Engineer: A proline sits in a loop just past a helix in our target, a DUF3240 domain-containing protein from Piscirickettsiaceae. The target sequence is: MNSMPIFEHCLFRLQFDSELYDNVTDALLSYPQRELTFVALPVQAHTYPLESITEQVSGYKSKTLLEVTVHCNEARAIYQHLRGLLPNAALQLQLMPLLQPDWL

The starting nanobody, numbered sequentially along its chain, is: QVQLVESGGGSVQAGGSLRLSCAASGVTSSTFGLGWFRQAPGKQREFVAAIILKTGILYYADSVKGRFTITRDNAKNTMYLQMDSLKPEDTAVYYCNAMDILSDGRRYDYWGQGTQVTVSS

The predicted pose of the binder on its target:
């Protein structure tokens, strides 16, 4: 059995309704193991159905795309922390391994 | 002002048990968690366990899962760490801490003075 590459760091990406911004960022800031740092981008999501009057007027959903660089082995703990504080929030998670070039 | 007083440290043989206590006063609405960290000589302080105050959700470092139990009493002013099946690698100064979010959004941790736990083989 050949060994698989081991990725040390992962990009922990969340997408959620921008109305949840304060709830999600407060939850991330309260992660007990260590202080998390992150970036967030407001995005226009062209997904259906458009549900609110504001969305029907604008033609898109207002979402936030938030990214944290994490050790891949802590991603489950961070997600479980978020689920514990926000059990009913619709959070879309993508976990992407990061290459660490030897020239950086 | 948050004040933290640890007790219960000591020396035990491997396989033994100890119970640490932390009396926490001055905890405010900005305090989101109470926990335990430890630091062995020549090593960085590491996370051991925590309770999230709003939810009661418990967190444990992988190295202590199944052996250590964090609890909090009904008054929510005293926290305990029950340490079972102790190993020599658990030898460290154990710190109780309170985890706050300041008004500017930054995390701030309050620390007790620490209590020594020594596990001999």
């Amino acid at each position: 059995m050949n060994s698989m590459p081991i990725f040390e760091h992962c990009l922990f990406r969340l997408q959620f309704d921008s109305e949840l911004y304060d709830n999600v960022t407060d939850a991330l800031l309260s992660y007990p193991q260590r202080e998390l740092t992150f970036v967030a981008l407001p995005v226009q999501a062209h997904t259906y159905p458009l549900e609110s009057i504001t969305e029907q007027v604008s033609g898109y959903k207002s979402k936030t795309l938030l990214e944290v660089t994490v050790h891949c082995n802590e991603a489950r703990a961070i997600y479980q922390h978020l689920r514990g504080l926000l059990p009913n929030a619709a959070l879309q998670l993508q976990l992407m391994p990061l290459l660490q070039p030897d020239w950086l | 002002q948050v004040q933290l007083v640890e007790s219960g440290g000591g020396s035990v043989q491997a396989g033994g048990s100890l119970r640490l206590s932390c009396a926490a006063s001055g905890v405010t609405s900005s305090t989101f968690g109470l926990g335990w960290f430890r630091q062995a000589p020549g090593k960085q302080r590491e996370f051991v366990a925590a309770i999230i105050l709003k939810t009661g959700i418990l967190y444990y470092a992988d190295s202590v899962k199944g052996r250590f139990t964090i609890t909090r009493d009904n008054a929510k002013n005293t926290m305990y760490l029950q340490m079972d099946s102790l190993k020599p690698e658990d030898t460290a100064v154990y710190y109780c801490n309170a985890m706050d979010i300041l008004s500017d959004g930054r995390r701030y941790d309050y620390w007790g003075q620490g209590t020594q736990v020594t596990v001999s083989s």

Analyst: All structures and outcomes here are computed predictions, not measurements. The starting nanobody has no reliable placement on the target, so its residues have no dependable contacts.

Engineer: What about mutating the binder with Ala50Trp in CDR2 and Ile101Met in CDR3?

Analyst: That variant scores below the start and remains unplaced, so contacts offer no explanation.

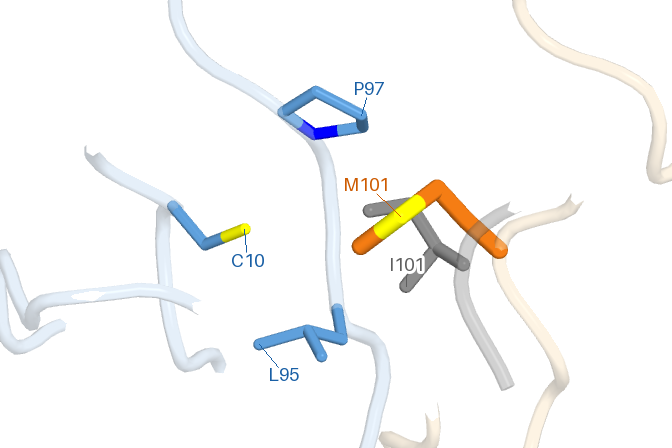
Ile101Met overlaid near target Cys10, Leu95 and Pro97, with the old side chain gray, the new one orange and target residues blue. The close-ups each come from a single predicted structure, whose polar contacts are dashed; the text counts only contacts that most of the models share.

Engineer: And Ala50Trp with Arg107Phe in CDR3?

Analyst: It ranks lower. The added aromatic rings bring no settled pose.

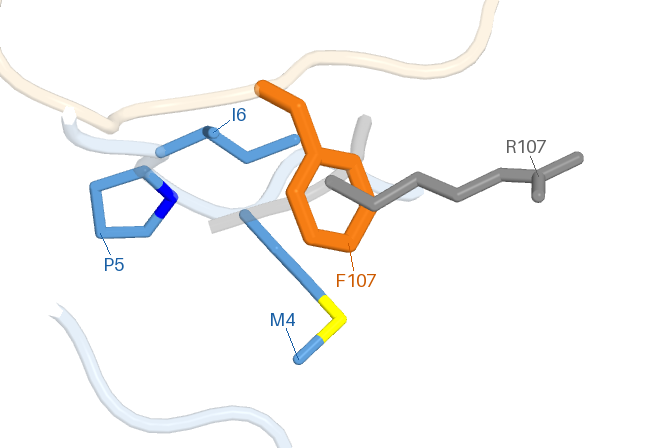
Arg107Phe overlaid near target Met4, Pro5 and Ile6.

Engineer: Smaller residues there, Ala50Gly and Arg107Thr?

Analyst: Predicted binding is reduced, and placement stays uncertain.

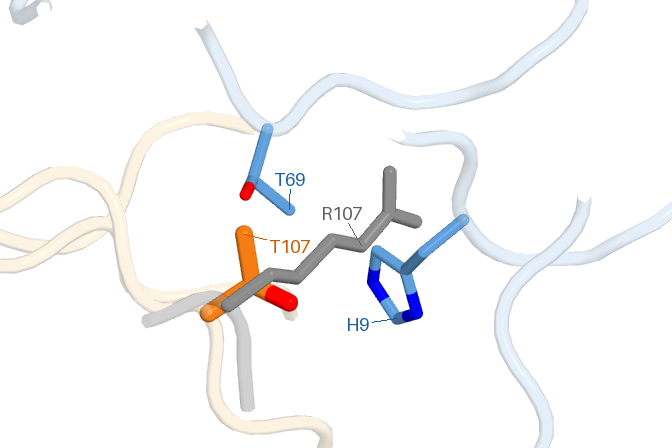
Arg107Thr overlaid near target His9 and Thr69.

Engineer: Met99Trp and Ile101Trp, both in CDR3?

Analyst: This is expected to be a weaker binder, with no trustworthy interface to interpret.

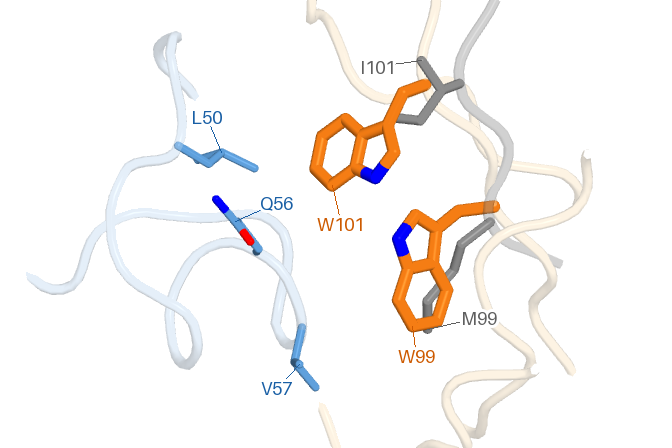
Met99Trp and Ile101Trp overlaid near target Leu50, Gln56 and Val57.

Engineer: Ile52Met alone, in CDR2?

Analyst: It scores below the start. The more flexible side chain does not settle the pose.

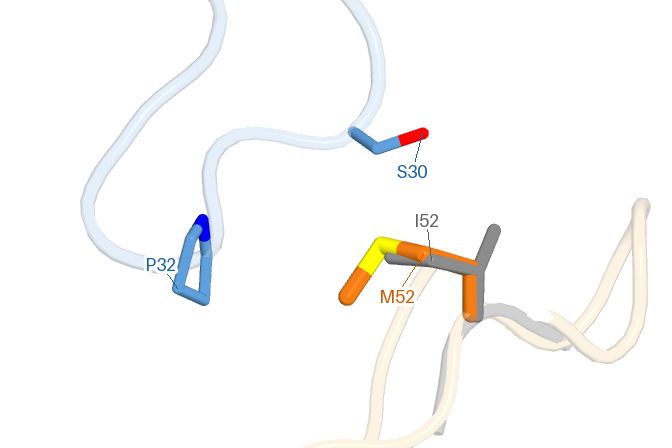
Ile52Met overlaid near target Ser30 and Pro32.

Engineer: Tyr59Ile in CDR2 with Gly105Thr in CDR3?

Analyst: The pair ranks lower, again without a clear position.

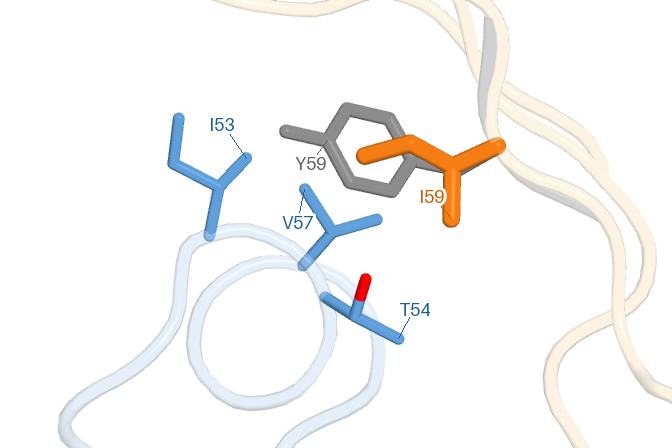
Tyr59Ile overlaid near target Ile53, Thr54 and Val57.

Engineer: Phe32Trp in CDR1 with Tyr59Thr?

Analyst: Predicted binding is reduced and the pose is unresolved. The start remains the baseline.

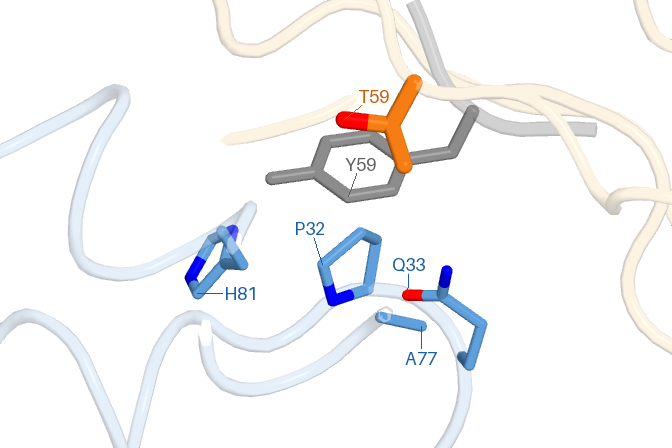
Tyr59Thr with target Pro32, Gln33, Ala77 and His81.

Engineer: Ile52Met with Asp104Gly in CDR3?

Analyst: This variant scores above the start and becomes the baseline. A pose emerges, with Met52 against target Pro32, while Gly104 makes no lasting contact. Since Ile52Met alone ranks lower, Asp104Gly matters, at least in this pairing. Perhaps losing the charge or freeing the backbone lets CDR3 settle.

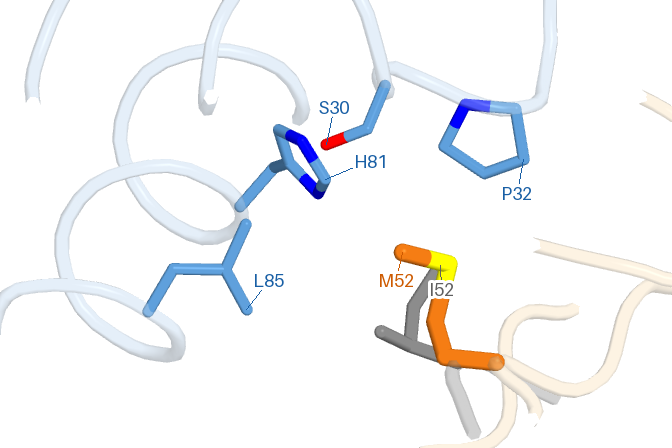
Ile52Met with target Ser30, Pro32, His81 and Leu85.

Engineer: Gly33Pro in CDR1, where the glycine has no consistent target contact?

Analyst: Predicted binding is essentially unchanged, so the baseline stays. Pro33 meets target Pro32, Met52 reaches target Leu85, and Ile101 reaches target Asp26. But Met99 shifts from target Pro32 to Ser30, and Arg107 loses its hydrogen bond to the Pro32 backbone. The gains and losses may cancel.

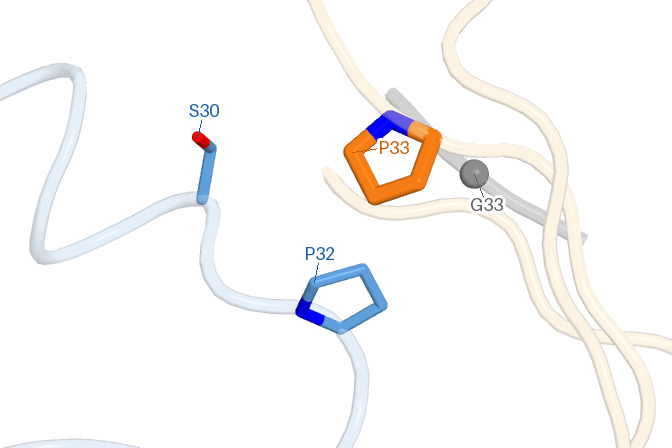
Gly33Pro with target Ser30 and Pro32.

Engineer: Tyr59Phe with Arg107Ser? Tyr59 rests on target Pro32 and His81 and hydrogen-bonds to the histidine. Arg107 hydrogen-bonds to the backbone of target Tyr31 and Pro32 and lies against Glu35.

Analyst: The modelled interface deteriorates sharply, and the pose is no longer reliable. Phenylalanine lacks the hydroxyl, and serine lacks arginine's reach and charge. Either loss could be responsible.

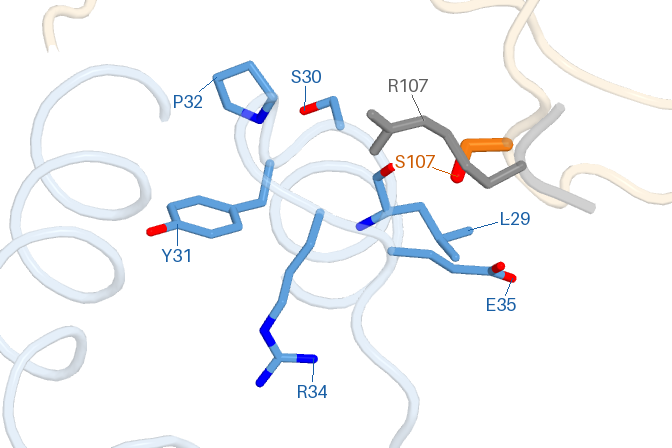
Arg107Ser overlaid on the target stretch from Leu29 to Glu35.

Engineer: Gly33Pro with Met99Val? The glycine has no steady partner, and Met99 leans on target Pro32.

Analyst: The pair ranks higher and is carried forward. Pro33 sits against target Pro32, while Val99 only grazes Leu29. Met52 gains target Leu85, and Arg107 gains Leu29 but loses its bond to the Pro32 backbone. Binder Asp109 also approaches the like-charged target Glu35. Since Gly33Pro alone is neutral, the shorter valine may give the proline room to pay off.

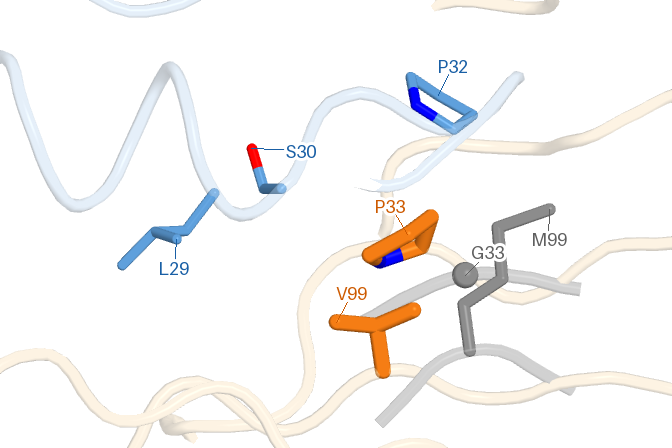
Gly33Pro and Met99Val with target Leu29, Ser30 and Pro32.

Engineer: Pro33Asn with Gly105Asp? Pro33 contacts target Pro32, and Gly105 brushes target Asp26 and Leu29.

Analyst: That scores far below the baseline, with no dependable pose. Asparagine gives up a rigid nonpolar ring, and the new aspartate could repel target Asp26. Their effects cannot be separated.

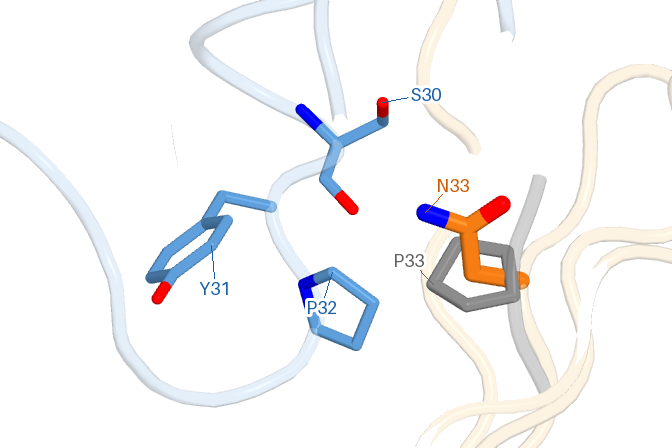
Pro33Asn overlaid near target Ser30, Tyr31 and Pro32.

Engineer: Tyr59Trp with Arg107Phe? Tyr59 still packs against target Pro32 and hydrogen-bonds to His81. Arg107 now hydrogen-bonds to the target's Leu29 backbone and lies along Leu29 and Glu35.

Analyst: Predicted binding is greatly reduced, and the placement becomes uncertain. Phenylalanine cannot donate arginine's hydrogen bonds, and tryptophan may not fit where tyrosine does. Again, either could be the cause.

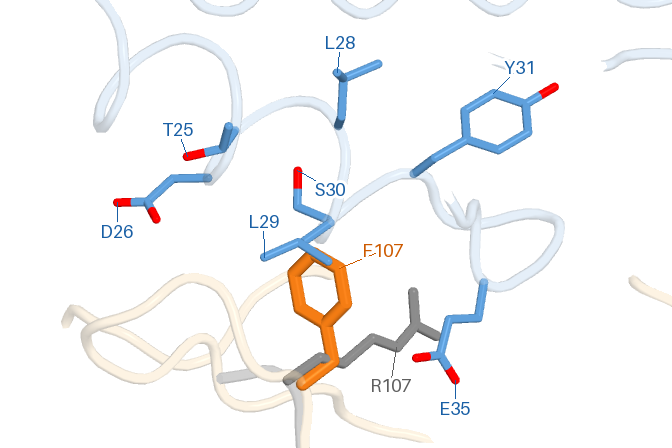
Arg107Phe overlaid near target Asp26, Leu29, Tyr31 and Glu35.

Engineer: Phe32Trp alone? The binder's Phe32 touches target Ser30.

Analyst: The modelled interface improves, making this the baseline. Trp32 keeps Ser30 and extends to target Asp26 and Leu85, so the larger ring probably covers more of the helical surface. Its earlier pairing with Tyr59Thr ranks lower, but there the parent has no settled pose and the tyrosine is gone.

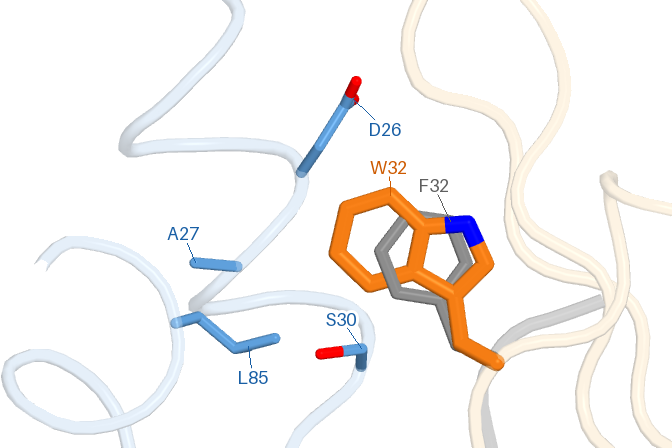
Phe32Trp with target Asp26, Ala27, Ser30 and Leu85.

Engineer: Met52Phe with Ile101Thr? Met52 contacts target Pro32 and Leu85, and Ile101 spans target Asp26, Leu29 and Ser30.

Analyst: This is expected to be a much weaker binder. Phe52 adds target Ser30 and His81, but Thr101 keeps only Leu29, and Trp32 loses Leu85. The rigid phenylalanine may crowd the tryptophan, or the smaller, polar threonine may cover the helix poorly.

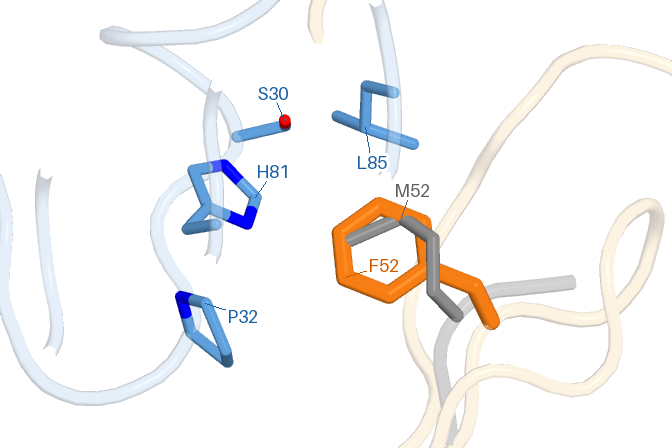
Met52Phe with target Ser30, Pro32, His81 and Leu85.

Engineer: Thr55Glu in CDR2, where the threonine skims target Gly84 and Leu85?

Analyst: It ranks lower than the baseline. Glu55 lies against Leu85, while Trp32 loses Asp26, Ser30 and Leu85. A charged side chain beside that leucine probably makes a poor exchange for the tryptophan's packing.

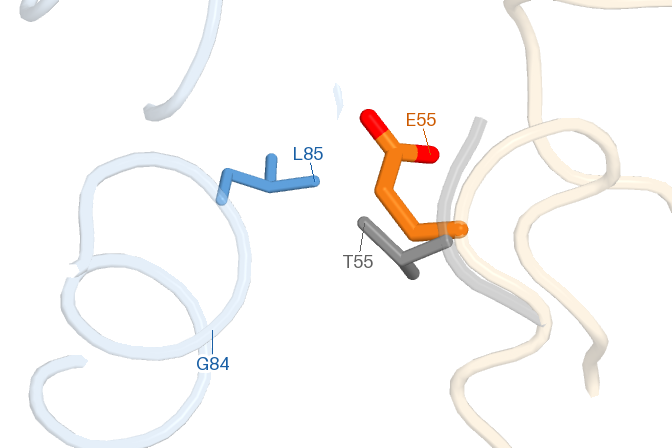
Thr55Glu with target Gly84 and Leu85.

Engineer: Which design comes out best overall?

Analyst: The one carrying Phe32Trp, Gly33Pro, Ile52Met, Met99Val and Asp104Gly. It scores far above the start and has a confident predicted interface. Its sequence is: QVQLVESGGGSVQAGGSLRLSCAASGVTSSTWPLGWFRQAPGKQREFVAAIMLKTGILYYADSVKGRFTITRDNAKNTMYLQMDSLKPEDTAVYYCNAVDILSGGRRYDYWGQGTQVTVSS

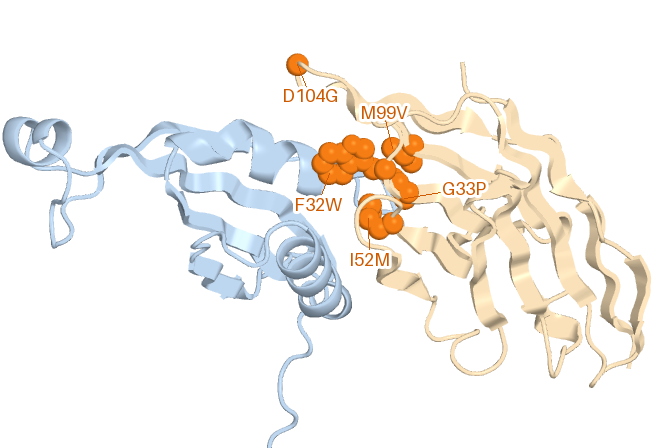
The final complex, with the target pale blue, the binder pale orange and the mutated side chains as orange spheres.

Engineer: What does this target want from a binder?

Analyst: The predictions favor a nonpolar cradle around target Pro32, formed by binder Pro33, Phe47, Ala50, Met52 and Tyr59. Framework residues Phe37 and Phe47 meet target Gln33, and binder Ile57 rests on Gly84. On the helices, they favor a broad aromatic at binder position 32, spanning Asp26, Ser30 and Leu85, and a branched hydrophobe at 101, covering Asp26, Leu29 and Ser30.

The polar anchors appear to be binder Tyr59, bonded to target His81, and Arg107, bonded to the Leu29 and Tyr31 backbone beside Glu35, although neither is mutated alone. Valine at 99 and glycine at 104 seem to help indirectly. Binder Asp109 near target Glu35 remains an untested charge mismatch.

The predictions argue against glutamate at binder position 55 and against new contacts that come at the expense of Trp32. With less certainty, because the mutations come in pairs, they also discourage an acid at 105, asparagine at 33, phenylalanine at 52 and threonine at 101.